The target is a bacterial NIPSNAP domain-containing protein.

Target sequence: MKRVLEIRSYRLKAGSRAAFHALVTEQSMPLHRKWGMDVVSHGPSLHDPDAYFLMRAYDDLAHLSASQAAFYATDAWREGPRDAIVALIEADANTVICLPATAIEGLRTP

Starting nanobody, numbered sequentially along the chain: EVQLVESGGGLVQPGGSLTLSCAASGFTFSKYFMAWYRQAPGKKRELVAGITNEGYAAYMDSVKGRFTISRDNAKNSVYLQMNSLRAEDTAVYYCARLRKTPDFDGYEVLSWGQGTLVTVSS

A model of the two together, with the target as the first chain:
Amino acid sequence: MKRVLEIRSYRLKAGSRAAFHALVTEQSMPLHRKWGMDVVSHGPSLHDPDAYFLMRAYDDLAHLSASQAAFYATDAWREGPRDAIVALIEADANTVICLPATAIEGLRTP
Amino acid sequence: EVQLVESGGGLVQPGGSLTLSCAASGFTFSKYFMAWYRQAPGKKRELVAGITNEGYAAYMDSVKGRFTISRDNAKNSVYLQMNSLRAEDTAVYYCARLRKTPDFDGYEVLSWGQGTLVTVSS
């Protein structure tokens, strides 16, 4: 069975990764869990102290499109961590690939 | 002038069904993400369901399998079919028009309807 994996890469303002990671872990991830988003892994990138990644899985492109639009439209996100998180991002890029479900399970972090 | 007009709210017994409708005017309906939000007395407003301009739907966990959002771009309308209603579904339901903001992770509500009350009680 194949699924869709979203790989989002962030370039953060210099020196802000620890604050970004705390916001993501303490505020954004609880909201993702509450909404039922499938977060595969997230964290600091090893190659650059100002780089960060987020991986999420979806059933297909349609599910990705609807889920992201709905999640980011929630009042909990918009009135919660959004402004603080977005303020730390200089740039981001998004890559979406298709993988077997078993491959995605191997990418999960405890 | 942009208008979103909800209808179909009312009093219903637990386990019952209702269909909410939202008639849209004043914009190119087919270009926008549409959503239903609800607000129960004393509670924060929450997104219930959203539907892309292409018709793909997403739901909050507590309504999955009971509620269905749909749209008819020819009639400029969005619908919420609510089945197996529970007391906790009692709320004012609002139709909303959303637009993606220039930032990658952003959405904003451009327009709200006036709301339609759904009451679930024996």

Every structure and outcome here is a computed prediction, and none has been tested by experiment.

## Valine at 58

The binder's Ala58, in CDR2, rests against the target's Trp35 and Ala66. Does A58V make a stronger binder, a weaker one, or no difference?

A weaker one, by prediction, and no reliable bound arrangement emerges. The branched valine may need more room than this spot offers. The starting nanobody remains the parent sequence, the best so far and the basis for the next candidate.

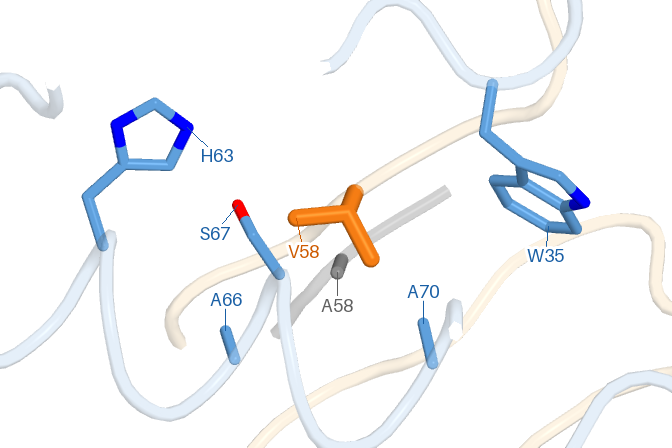
A58V near the target's Trp35, Ala66 and Ser67, with the old side chain gray, the new one orange and target residues blue. Throughout, dashed lines are the polar contacts of just the one model drawn; the description keeps to bonds found in a majority of the models.

## Serine at 107

The binder's Tyr107, in CDR3, lies across the target's Ala69, Tyr72 and Ala73. Does the Y107S candidate retain less affinity than the parent sequence?

Yes, it is predicted to retain far less, and it cannot be placed on the target with confidence. Serine keeps a hydroxyl but gives up the ring, which probably supplies the broad surface that covers this stretch of helix.

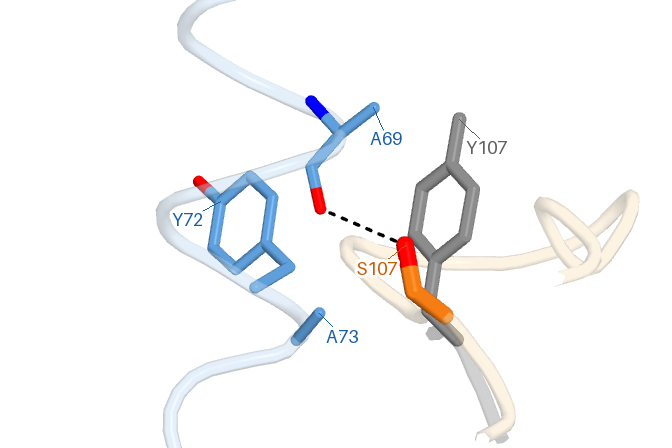
Y107S beside the target's Ala69, Tyr72 and Ala73.

## Isoleucine at 98

The binder's Leu98, in CDR3, touches the target's Ala73. Should I prioritize L98I when choosing which binders to make?

Yes, predicted binding rises sharply, and L98I enters the parent sequence. Ile98 still touches Ala73. Elsewhere, the binder's Arg45 now leans on the target's Asp75, and the binder's Asp105 gains a backbone hydrogen bond with the target's Arg78. Branching closer to the backbone may seat CDR3 better, though the unchanged local contact does not explain so large a gain.

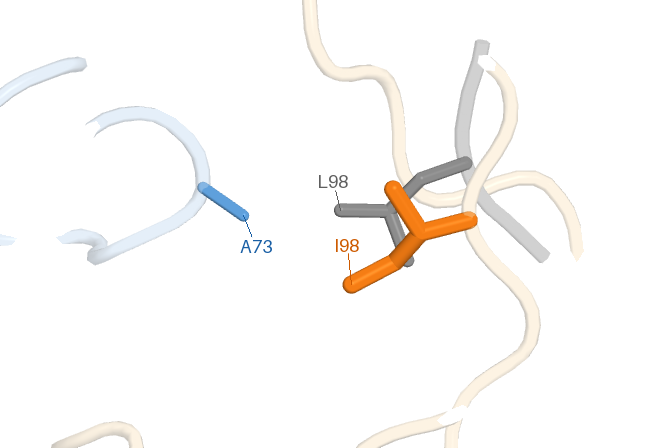
L98I next to the target's Ala73.

## Isoleucine at 33

The binder's Phe33, in CDR1, covers the target's Ala69 and Ala70. With F33I, is binding tightened or loosened?

Greatly loosened, by the look of the prediction, which yields no convincing complex. Neighboring alanines leave a shallow patch on a helix, and a flat ring probably fits it better than a shorter, branched chain.

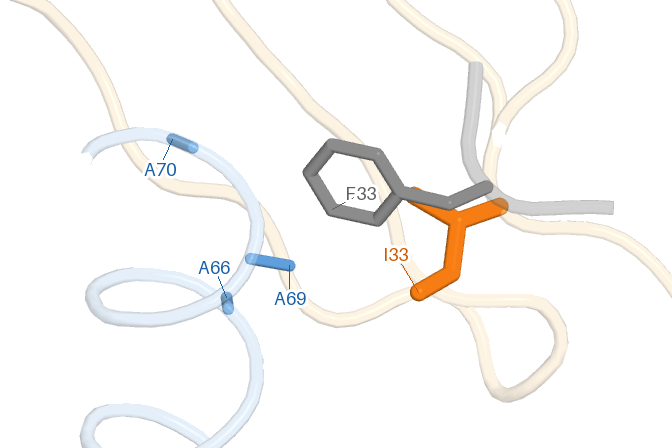
F33I with the target's Ala66, Ala69 and Ala70.

## Serines at 53 and 56

In the binder's CDR2, Asn53 has no lasting contact with the target, while Tyr56 meets the target's Ala62. Where does N53S + Y56S belong: stronger binder, weaker binder, or no change?

It is a stronger binder in the model, and both replacements are carried forward. Ser53 likewise has no regular partner, and Ser56 still reaches Ala62, while the backbone hydrogen bond between the binder's Asp105 and the target's Arg78 disappears. The large ring at 56 seems unnecessary, but the gain cannot be assigned to either replacement alone.

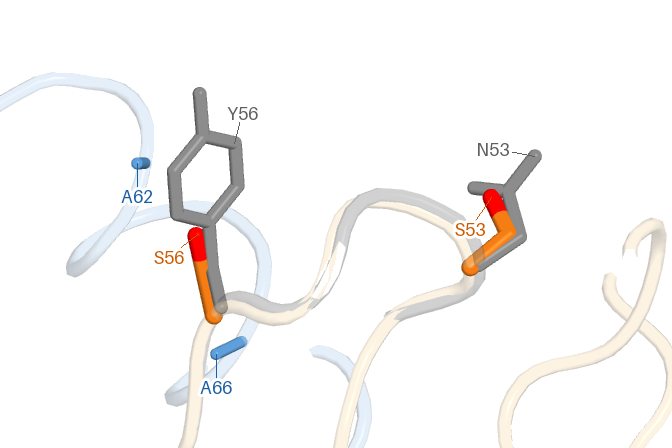
N53S + Y56S with the target's Ala62 and Ala66.

## Arginine at 56, tyrosine at 103

The binder's Ser56 touches the target's Ala62, and its CDR3 residue Asp103 forms a salt bridge with the target's Arg82. Does S56R + D103Y retain less affinity than the parent sequence?

Yes, computed affinity is far lower, with no dependable binding geometry. Arginine may be too bulky at 56, and tyrosine at 103 adds size while removing a charge pair. Either or both could be responsible.

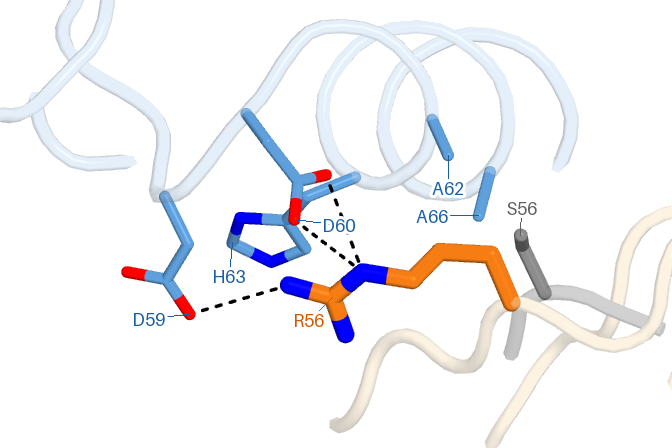
S56R near the target's Asp60, Ala62 and His63.

## Methionine at 56

S56M changes only the binder's serine that sits against the target's Ala62. Should I prioritize this candidate?

No, deprioritize it, as predicted binding falls steeply. Met56 keeps the Ala62 contact, but the binder's Arg45 no longer presses against the target's Asp75. A long side chain here might disturb how the whole nanobody sits, although the local contacts offer no clear explanation.

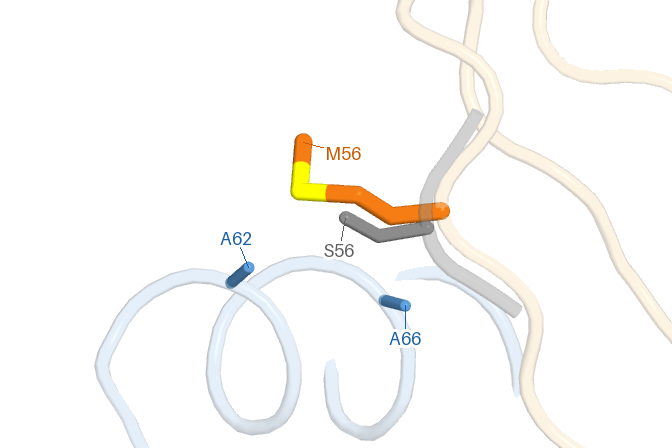
S56M beside the target's Ala62 and Ala66.

## Phenylalanine at 58

In the parent sequence, the binder's Ala58 now nestles among the target's Trp35, Ala66 and Ser67. Does A58F tighten binding or loosen it?

It loosens modelled binding greatly, and the nanobody finds no well-defined position on the target. As with valine, the likely trouble is crowding in a space suited to a methyl group.

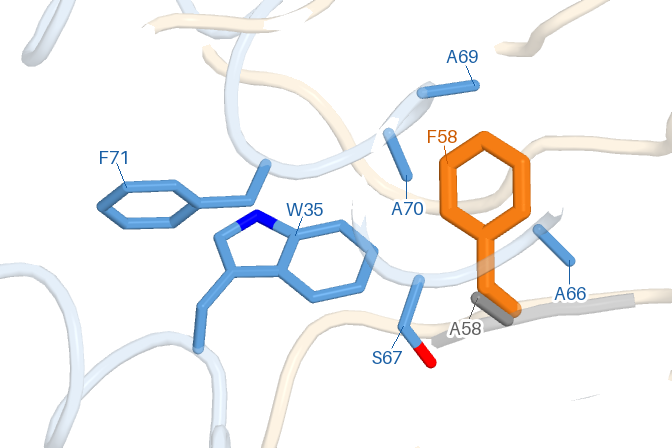
A58F laid onto the earlier design's pose, among the target's Trp35, Ala66, Ser67 and Ala70.

## Tyrosine at 58, methionine at 107

The binder's Ala58 contacts the target's Trp35, Ala66 and Ser67, and its Tyr107 spans the target's Ala69, Tyr72 and Ala73. Is A58Y + Y107M a stronger binder, a weaker one, or unchanged?

A much weaker one, according to the prediction, and the nanobody shifts. Tyr58 meets the target's Ala66, Ala69 and Ala70, while Met107 reaches only Ala69. The binder's Lys44 gains salt bridges to the target's Asp75 and Glu79. However, the binder's Tyr37 loses its hydrogen bond to the target's Ala73 backbone, and the binder's Phe33 and Arg45 lose their packing against the target's Ala70 and Asp75, respectively. New charge pairs apparently cannot make up for the disrupted fit, to which both replacements may contribute.

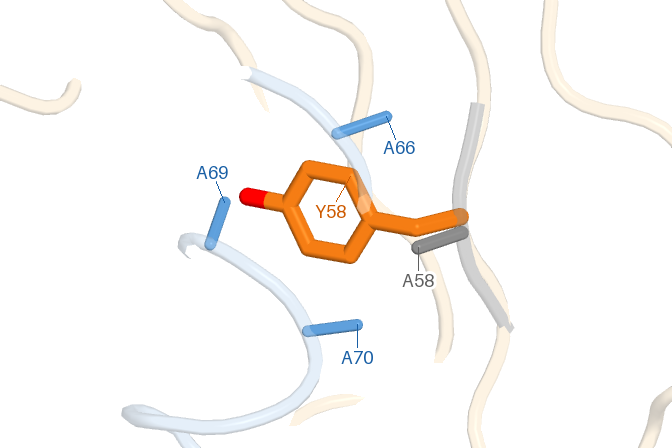
A58Y with the target's Ala66, Ala69 and Ala70, the old binder laid onto the new pose.

## Alanine at 59

The binder's Tyr59, in CDR2, only grazes the target's Trp35. Does Y59A retain less affinity than the parent sequence?

Yes, it is expected to retain far less. Ala59 still brushes Trp35, and packing between the binder's Arg45 and the target's Asp75 is lost. The faint direct contact does not account for the drop, so the tyrosine may instead support the nanobody's own structure.

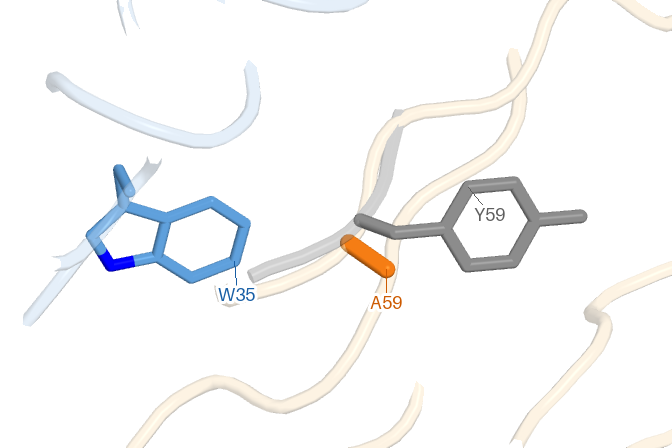
Y59A near the target's Trp35.

## Leucine at 105

The binder's Asp105 now lies against the target's Tyr72, Trp77 and Arg82, with a hydrogen bond to the tryptophan and a salt bridge to the arginine. Should D105L be high on my list to make?

No, computed binding drops heavily, and no trustworthy complex results. Leucine has a similar shape but can neither accept a side-chain hydrogen bond nor balance a positive charge, which this site probably requires.

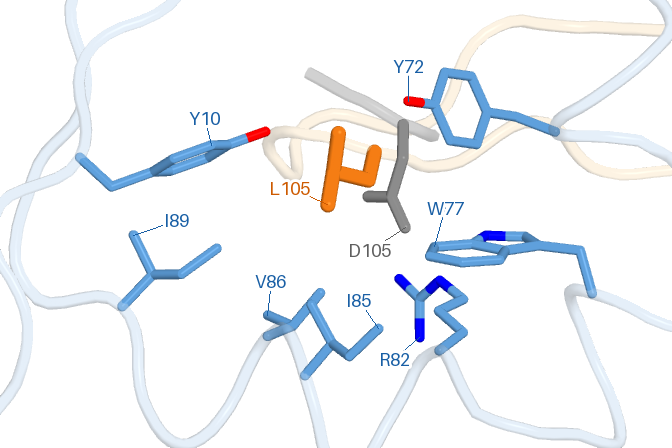
D105L among the target's Tyr72, Trp77 and Arg82.

## Serine at 103

The binder's Asp103 pairs its negative charge with the target's Arg82. With D103S, is binding tightened or loosened?

Seemingly neither, as predicted binding is about the same, and the parent sequence keeps Asp103. Ser103 makes only glancing contact with Arg82. The salt bridge appears dispensable, perhaps because the binder's Asp105 also engages that arginine. Losing this charge is therefore unlikely to explain S56R + D103Y by itself.

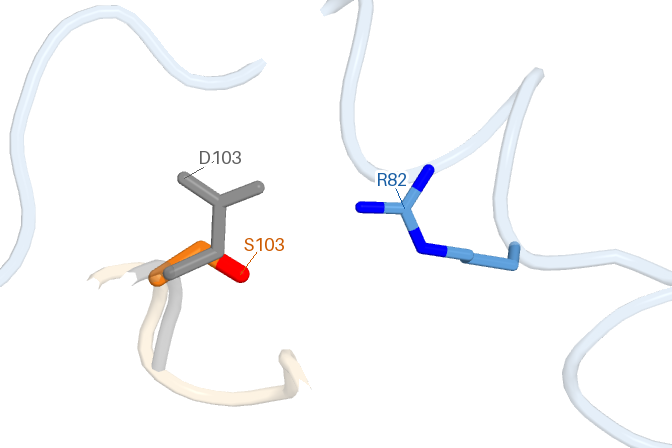
D103S beside the target's Arg82.

## Histidine at 107

Y107H puts a smaller ring in place of the binder's tyrosine over the target's Ala69, Tyr72 and Ala73. Does it count as stronger, weaker, or no change?

Far weaker, in the model. His107 holds on to both alanines but loses Tyr72. That suggests contact with the target's aromatic side chain matters, and that histidine is too small or too polar to provide it.

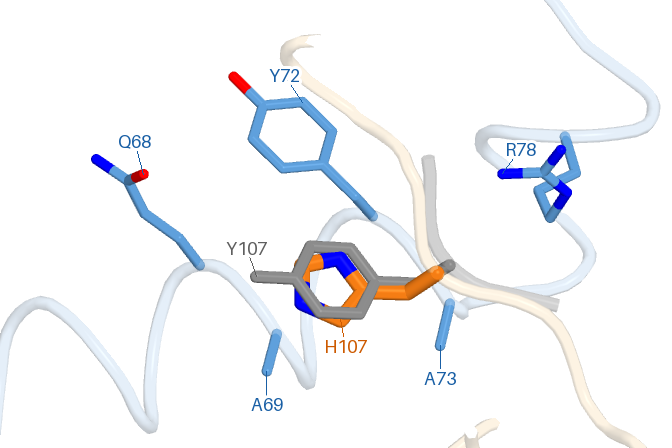
Y107H with the target's Ala69, Tyr72 and Ala73.

## Leucine at 59, tryptophan at 107

The binder's Tyr59 skims the target's Trp35, while its Tyr107 rests on the target's Ala69, Tyr72 and Ala73. Does Y59L + Y107W hold less affinity than the parent sequence?

Yes, far less by prediction, and its placement on the target is uncertain. Tryptophan may be too wide for the site at 107, but position 59 is also sensitive to replacement, so the cause is unresolved.

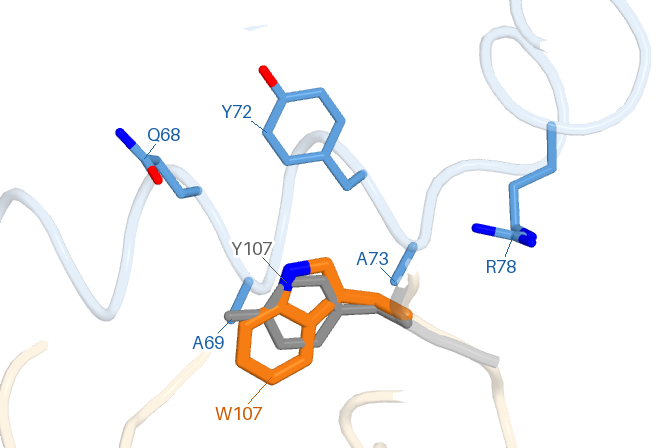
Y107W near the target's Gln68, Ala69, Tyr72 and Ala73.

## Valine at 57, aspartate at 58

The binder's Ala57 lightly contacts the target's His63 and Ala66, and its Ala58 fits against the target's Trp35, Ala66 and Ser67. Should I give A57V + A58D priority?

No, expected binding falls a long way, with no credible docking arrangement. Aspartate would put both bulk and an unpaired charge into a snug, largely nonpolar spot. That fits the other results at 58, although Val57 could share the blame.

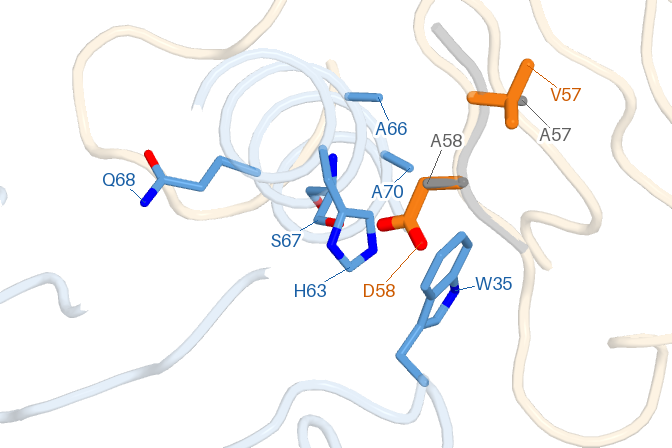
A57V + A58D laid onto the earlier design's pose, beside the target's Trp35, His63, Ala66 and Ser67.

## Methionine at 104

The binder's Phe104, in CDR3, sits among the target's Arg8, Tyr72, Val86 and Ile89. Is binding tighter or looser with F104M?

Tighter, going by the prediction, and F104M joins the parent sequence. Met104 contacts the target's Tyr10, Ile89 and Asp92 and makes a backbone hydrogen bond with the target's Arg82. The binder's Asp105 gains a salt bridge to the target's Arg8, giving up its contacts with Trp77 and its packing against Arg82. Farther away, the binder's Asp61 and the target's Trp35 form a hydrogen bond between their backbones. Flexible methionine may follow this uneven surface better than a rigid ring, letting the loop resettle.

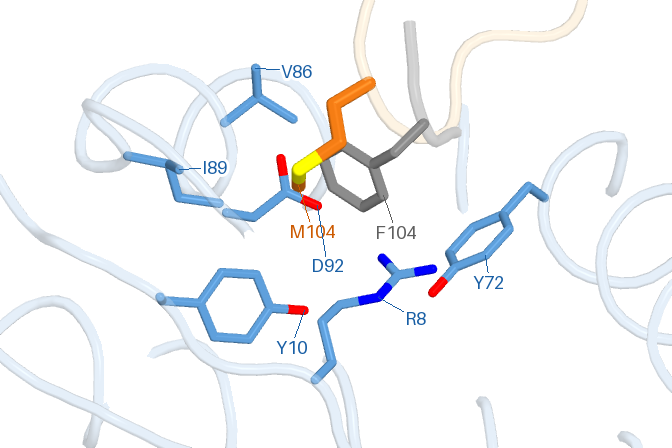
F104M among the target's Arg8, Tyr10, Ile89 and Asp92.

## Tyrosine at 33, phenylalanine at 107

The binder's Phe33 covers the target's Ala69 and Ala70, and its Tyr107 covers the target's Ala69, Tyr72 and Ala73. Is F33Y + Y107F stronger, weaker, or no different?

It is predicted to be much weaker, without a clear binding mode. One ring gains a hydroxyl and the other loses one. The added group may be hard to bury at 33, or the missing one may matter at 107, and this candidate cannot separate the two.

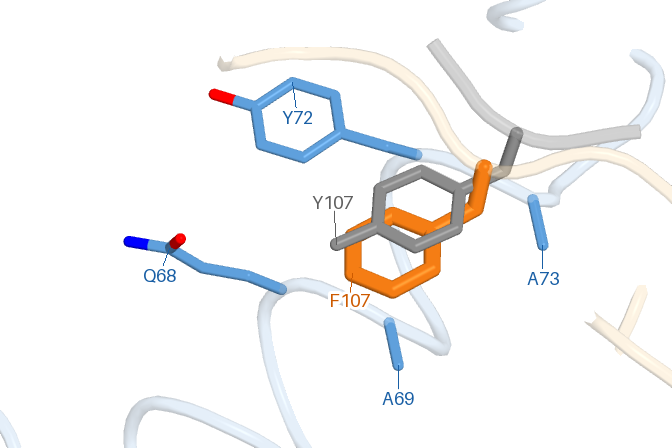
Y107F beside the target's Gln68, Ala69, Tyr72 and Ala73.

## What does this target want from a binder?

The best candidate carries N53S + Y56S + L98I + F104M and is predicted to bind far better than the starting nanobody, with a confidently modelled interface.

Its sequence: EVQLVESGGGLVQPGGSLTLSCAASGFTFSKYFMAWYRQAPGKKRELVAGITSEGSAAYMDSVKGRFTISRDNAKNSVYLQMNSLRAEDTAVYYCARIRKTPDMDGYEVLSWGQGTLVTVSS

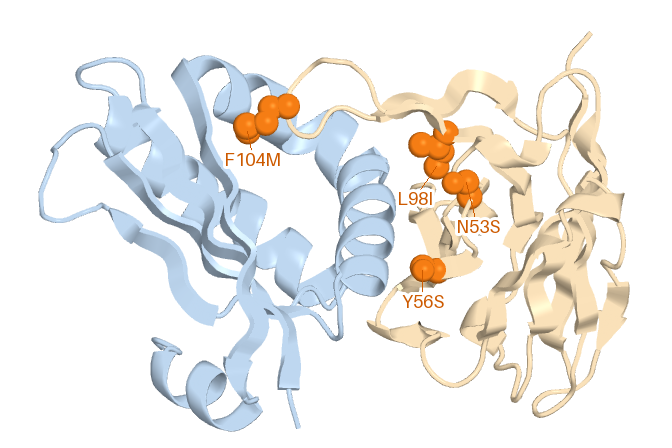
The whole final complex, with the target pale blue, the binder pale orange and side chains that differ from the start as orange spheres.

The predictions favor a close fit over the target's alanine-rich helical surface, from Ala62 to Ala73. On the binder, that means a flat phenylalanine ring at 33, isoleucine at 98 and a tyrosine at 107 that reaches the target's Tyr72. CDR2 fares best with small residues, serine at 56 and alanine at 58, and with Tyr59 kept despite its slight contact.

In CDR3, the predictions favor flexible, nonpolar methionine at 104 and aspartate at 105, which in the best candidate pairs with the target's Arg8 and hydrogen bonds to its Tyr72. The charge at binder position 103 appears optional. The binder's framework also takes part, though no candidate tests it: Tyr37 bonds to the target's Ala73 backbone, Arg45 pairs with the target's Asp75, and Leu47, Met60 and Asp61 gather around the target's Trp35.

The predictions argue against long side chains at binder position 56, anything larger than alanine at 58, removing the rings at 33 or 59, shrinking the tyrosine at 107, and putting a nonpolar residue at 105.